# Redesigning a minibinder for an H-type lectin domain

The target was an H-type lectin domain-containing protein from Rhodobacterales.

Target sequence: MKRLNSHQIGIDEGFVSLFDHWAQTTVMWDGAGERTVRATVSFDEPFAEPPTVSLSIAVLDADNESYLRLNLRTEDVTTTDFTIAADTWEDTRIARLGMRWTAIGVLVDTDELWDV

Starting binder: HKKEELEKLKNEKFSVLDKNGNLILFVNSGKQVIRIIDEDDSEEEVRKKFKEVEDKVLKKYEDDLDEKGKEKIRKQFEKNAEKVIKILRQ

Predicted complex (target, then binder):
């Protein structure tokens, strides 16, 4: 559990289209075996400490003739950015995957941004 | 409007392929650099700031990229640095 008491608390969020085969062909649809798409996402402003990041699926467009195999994870969460990774394997075919993300954390002290 | 032109660059994204043909995307890649750009920065200071972020990205993915992917990243950061320098000269 994170304690968020005496600091400015920031919530950053967005949407990432990780891949869309109908816009540009991808190995997530055409390939086989182990496959991973990564997206490095920059925060609007830096956090004082690496934030907590949650992922949710917003778009999922998968083949109905193969088993759906999908693993979603965050990597390398820093004060300035983090990485979404989506894994699939075997004969799975996924045409589109879009992710919504939310980051919650402590902001840097705003006194350094004050204009006189 | 320098500020409006810089804001458009913050939302740029690009991608490269790793050694296995998998996508690596960089979403809002300009935010980290443009946030630290001072309107009074010299051309040299702008290039240095972009190079620092470029080097961090290249190190993160050094085992995943071949030279073609690395060169695409270098070219993209160089291109973005030139855009910022052009905006600041106005």

All structures and binding effects described here were predicted by computer, not measured in a lab.

## Round 1: L23V + Q32L

Changing the binder by L23V + Q32L was predicted to be very harmful, leaving no reliable binding pose. L23, on the binder's second strand, had rested against target V37 and formed a backbone hydrogen bond with target R38. Q32, on its second helix, had hydrogen-bonded to target D81. Valine has less reach and leucine lacks a polar side chain, so either change could have been responsible.

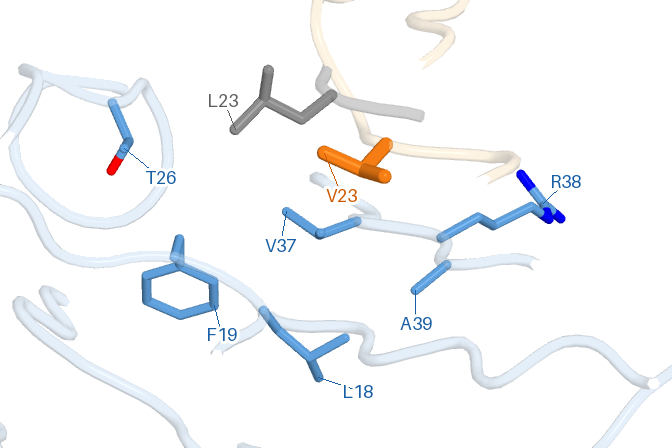
L23V overlaid on the earlier pose, with the old side chain gray, the new one orange, and target L18, F19, T26, V37, R38 and A39 blue. Only one of the repeated predictions is pictured each time, with dashes for its possible hydrogen bonds; the text goes by what most predictions agree on, which may be fewer bonds.

## Round 2: G21L + N22H + V27F + K31Y

G21L + N22H + V27F + K31Y was predicted to impair binding severely, and no convincing complex emerged. Binder V27 had nestled against target V16 and V41, where phenylalanine may be too bulky. Tyrosine could not preserve K31's salt bridge to target D44. N22 had also touched target R35 and T36, while G21 only grazed target V27.

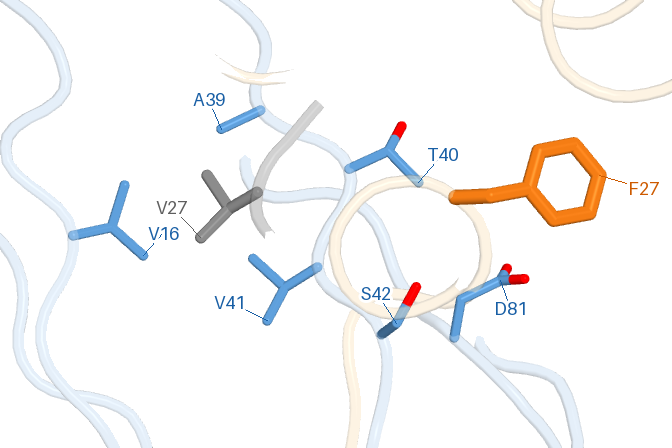
Binder V27F overlaid on the earlier pose, near target V16, T40, V41 and S42.

## Round 3: K10N + S15E

The pair K10N + S15E was predicted to be helpful, and this variant became the current lead. Binder position 10, in a loop, made no lasting target contact, and E15, on the first strand, only brushed target Q24. Nearby, binder K13 gained a hydrogen bond to the backbone of target S17. The changes may have helped indirectly by settling that strand.

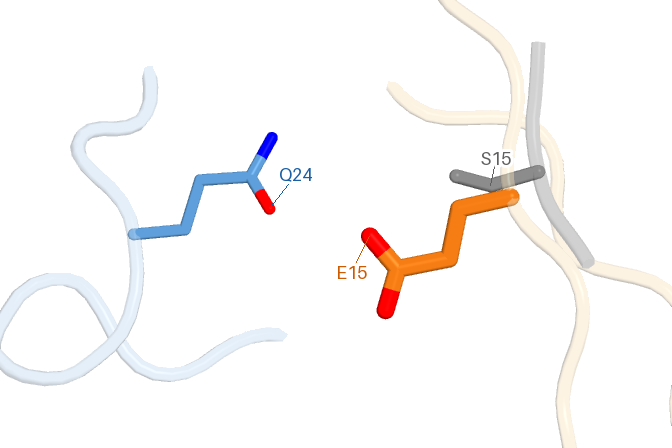
Binder S15E beside target Q24.

## Round 4: G21D + V57I

G21D + V57I was predicted to improve binding, and both changes were carried forward. D21 skimmed target V27 just as glycine had, while position 57, on the binder's third helix, had no steady contact before or after. The contacts did not explain the gain.

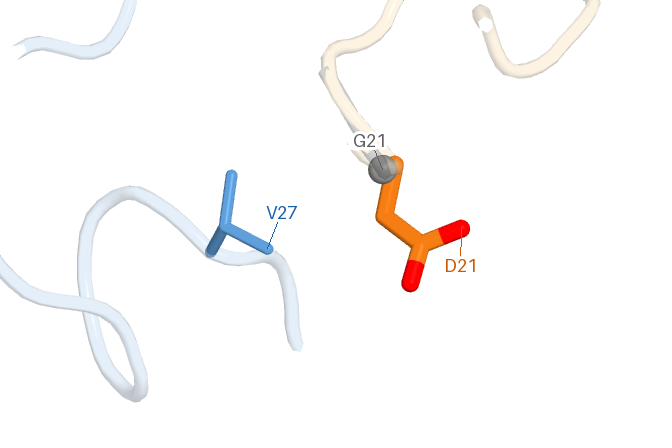
Binder G21D beside target V27.

## Round 5: N11Q + G30L + V53I + Q76K

Together, N11Q + G30L + V53I + Q76K were predicted to improve binding greatly, and all joined the current lead. None of these positions, one in a loop and the others in helices, consistently touched the target. Binder K31 even lost its salt bridge to target D44, while binder Q32 and R35 stopped leaning on target T80 and E45, respectively. Leucine and isoleucine suit helices better than glycine and valine, so a firmer binder fold is one possible explanation.

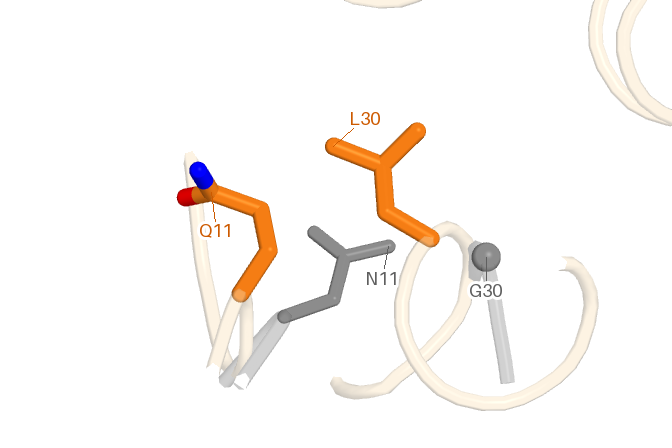
Binder N11Q and G30L, with no target residue near enough to draw.

## Round 6: N20L + N22L

With N20L + N22L, binding was predicted to be badly impaired, and the binder could not be placed with confidence. Loop residue N20 had only glanced off target V27, but N22 had hydrogen-bonded to the backbone of target T36. A leucine side chain cannot make that bond, which may have loosened this end of the binder's second strand.

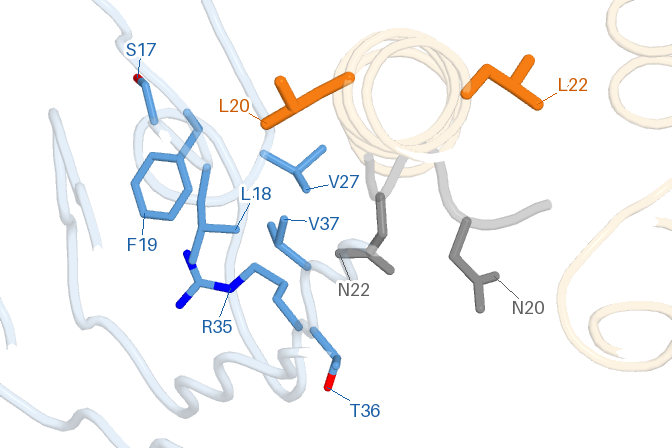
Binder N22L and N20L overlaid on the earlier pose, near target F19, V27, R35 and T36.

## Round 7: L23F + Q32M

L23F + Q32M was predicted to be harmful and was dropped. F23 kept the backbone bond to target R38 and the contact with target F19, but traded target V37 for the loop residues Q24 and T26. Binder Q32 had by now been lying against target S42 and D44 and hydrogen-bonding to the F43 backbone; methionine rested on target D81 instead. New contacts from binder N28, K31 and R35 apparently did not make up the difference.

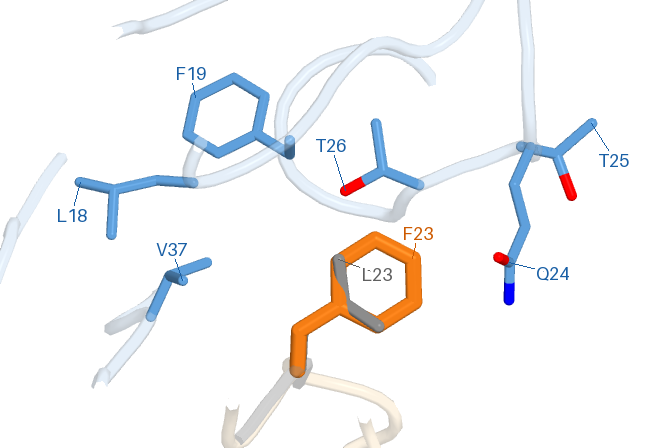
Binder L23F among target F19, Q24, T26 and V37.

## Round 8: E15S + I53V + I57V + K76Q

E15S + I53V + I57V + K76Q, all returns to starting residues, were predicted to be very harmful. Of the replaced residues, only E15 had even brushed the target, at Q24. Yet binder K56 lost a salt bridge to target D81, which hydrogen-bonded to binder Q32 instead. The isoleucines may have helped position the helix carrying K56, although this round did not isolate them.

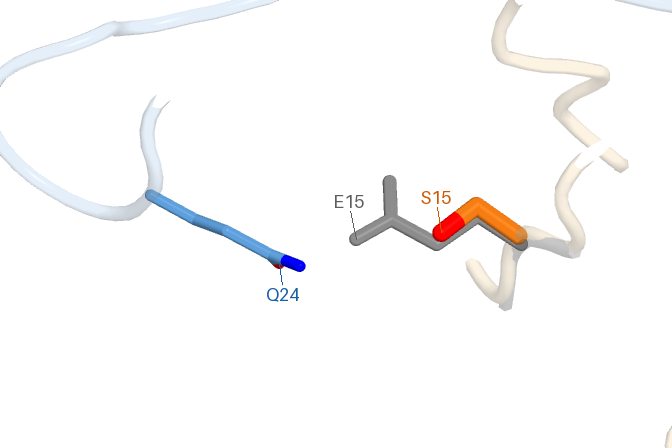
Binder E15S beside target Q24.

## Round 9: N22H + K60Y

The combination N22H + K60Y was predicted to impair binding sharply, with no trustworthy pose. K60, on the binder's third helix, had formed a salt bridge with target D76 and a hydrogen bond with target T83. Tyrosine removed the positive charge, while histidine may have fitted poorly where N22 met the backbone of target T36.

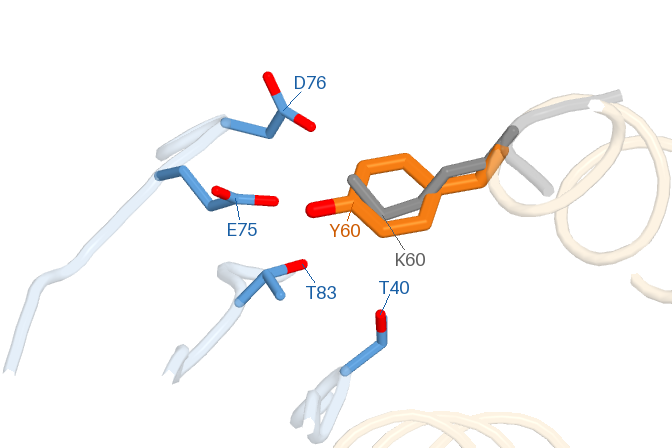
Binder K60Y overlaid on the earlier pose, near target T40, E75, D76 and T83.

## Round 10: R35Q + K56H

Next came R35Q + K56H, predicted to be strongly harmful. Binder R35 had made only marginal contact with target D44, whereas K56 had paired with the negative charge of target D81. Neither replacement held a contact, the binder shifted, and its L23 came off target F19. Histidine is shorter than lysine and mostly neutral, making the lost salt bridge a plausible cause.

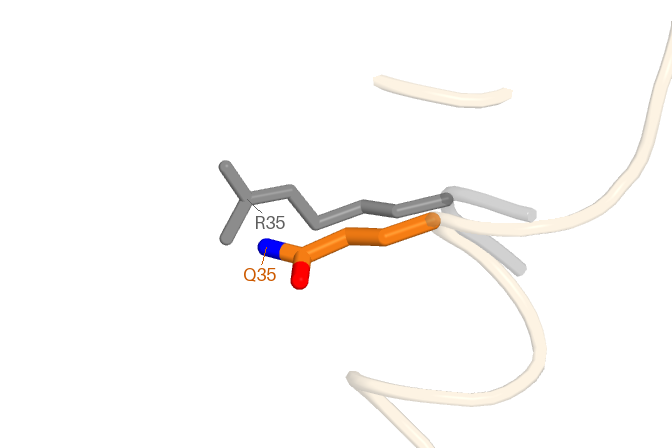
Binder R35Q, with the old binder overlaid on the new pose and no target residue near enough to draw.

## Round 11: S29H + Q32L

S29H + Q32L, both on the binder's second helix, were predicted to impair binding greatly. S29 had lightly touched target T40 and S42, and histidine grazed only S42. L32 lay against target P46 and T80 but gave up the hydrogen bond to the target's F43 backbone. Binder K31 regained its salt bridge to target D44 without rescuing the design, suggesting that this bridge mattered little.

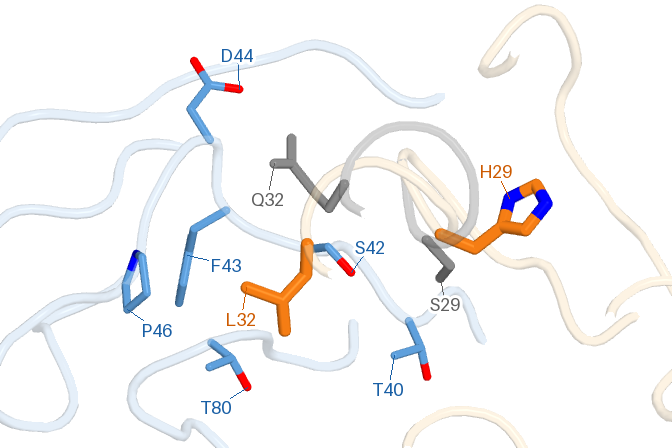
Binder Q32L and S29H near target T40, S42, F43, D44, P46 and T80.

## Round 12: L25S + F26N

Introducing L25S + F26N was predicted to be highly harmful, leaving the binding mode uncertain. L25, midway along the binder's second strand, had pressed against target L18 and A39 while its backbone paired with target R38 and T40. F26 had scarcely reached target T40. Small, polar serine probably left the hydrophobic patch uncovered, though losing F26 could also have weakened the binder's fold.

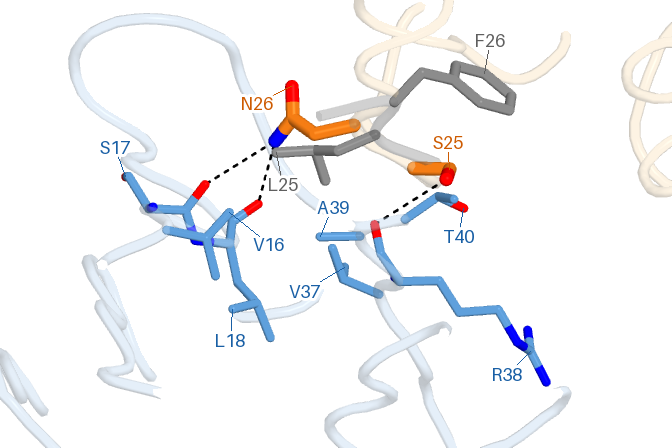
Binder L25S and F26N near target L18, R38, A39 and T40.

## Round 13: N22Q + K60R

N22Q + K60R was predicted to impair binding severely, and no dependable complex formed. Both changes preserved chemistry: an amide where the binder had met target T36, and a positive charge where it had met target D76. Both also lengthened the side chain, so geometry probably mattered at one site or both.

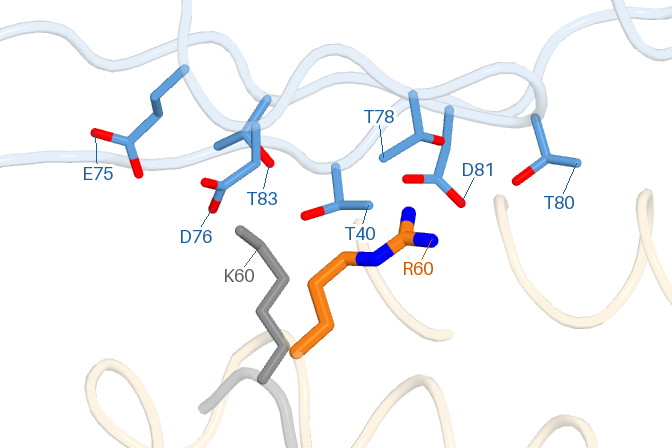
Binder K60R overlaid on the earlier pose, near target T40, D76, D81 and T83.

## Round 14: L23V + L25E

The strand changes L23V + L25E were predicted to be very harmful, with no credible pose. The two leucines had covered target F19, V37, L18 and A39. Valine shortened one side chain, and glutamate would have brought a charge onto a greasy surface, where burying it is likely to be costly.

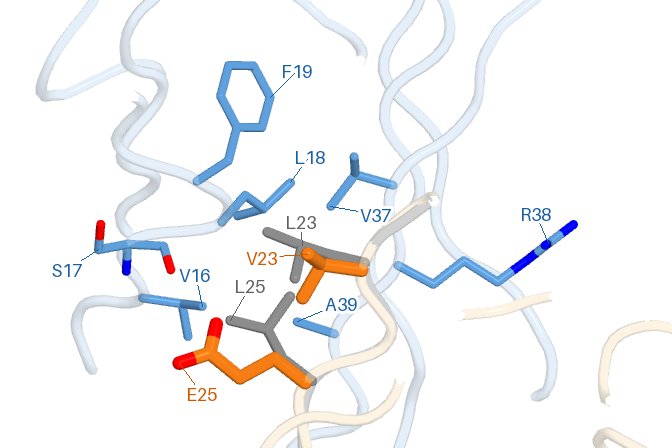
Binder L25E and L23V near target L18, F19, V37 and A39.

## Round 15: L23Q + V27T

After L23Q + V27T, binding was predicted to be heavily impaired, and the binder found no reliable placement. Glutamine made the partner of target F19 and V37 polar. Threonine kept valine's shape but added a hydroxyl where the binder had met target V16 and V41. This again suggested a preference for nonpolar side chains along the strand.

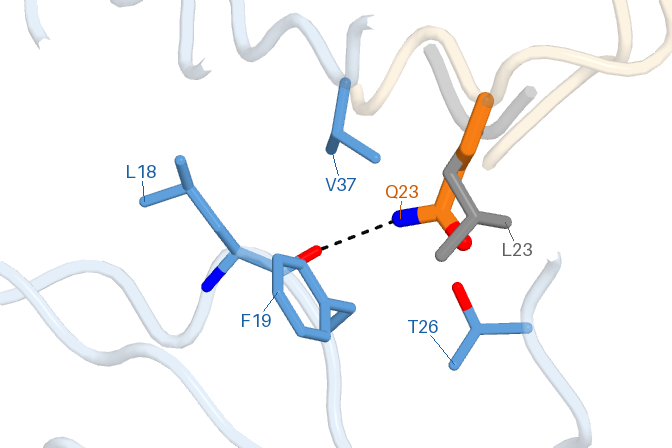
Binder L23Q near target L18, F19, T26 and V37.

## Round 16: L23W + V27E + S29T + K60Y

L23W + V27E + S29T + K60Y was predicted to be severely harmful and yielded no convincing pose. The changes put a large ring where L23 had met target F19 and V37, added a charge opposite target V16 and V41, and removed the lysine paired with target D76. Any of these could have contributed, while S29 had only skimmed target T40 and S42.

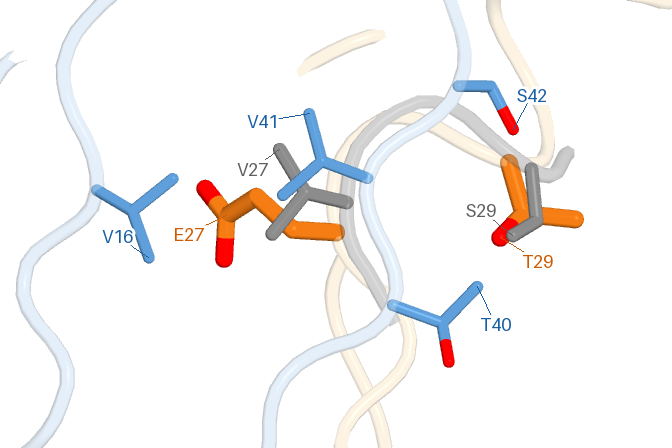
Binder V27E and S29T near target V16, T40, V41 and S42.

## What this target wants from a binder

The best design came from round 5 and was predicted to bind far better than the start. It carried K10N + N11Q + S15E + G21D + G30L + V53I + V57I + Q76K, none of which more than grazed the target.

Final binder: HKKEELEKLNQEKFEVLDKNDNLILFVNSLKQVIRIIDEDDSEEEVRKKFKEIEDKILKKYEDDLDEKGKEKIRKKFEKNAEKVIKILRQ

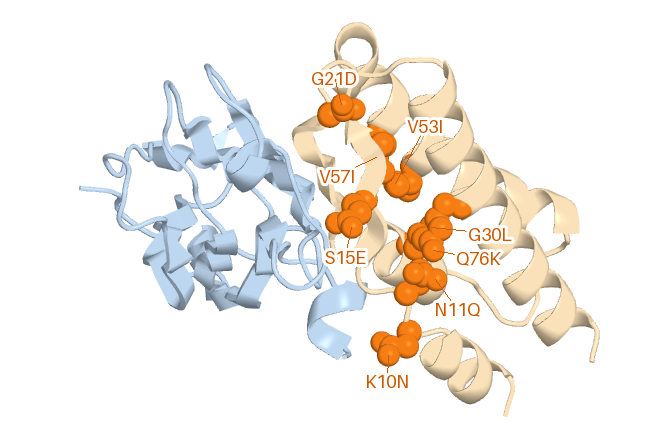
The final complex, with the target pale blue, the binder pale orange and side chains that differ from the start as orange spheres.

The predictions favored a binder strand whose backbone paired with target R38, T40 and S42. Its alternating side chains were aliphatic: L23 against target F19 and V37, L25 against target L18 and A39, and V27 against target V16 and V41.

Around that strand, they favored well-placed polar groups. Binder K13, N22 and Q32 hydrogen-bonded to the target backbone at S17, T36 and F43, respectively. On the third helix, K56 paired with target D81, K60 engaged target D76 and T83, and Y61 lay against target R38 while hydrogen-bonding to target T40.

The predictions argued against polar, charged or aromatic replacements at binder positions 23, 25 and 27 wherever they were tried, a shorter side chain at 23, hydrophobic residues at 32, and replacing N22, K56 or K60. These changes were always tested in combinations, so each preference is an inference. Overall, the predictions favored keeping the main contact residues and refining the scaffold around them.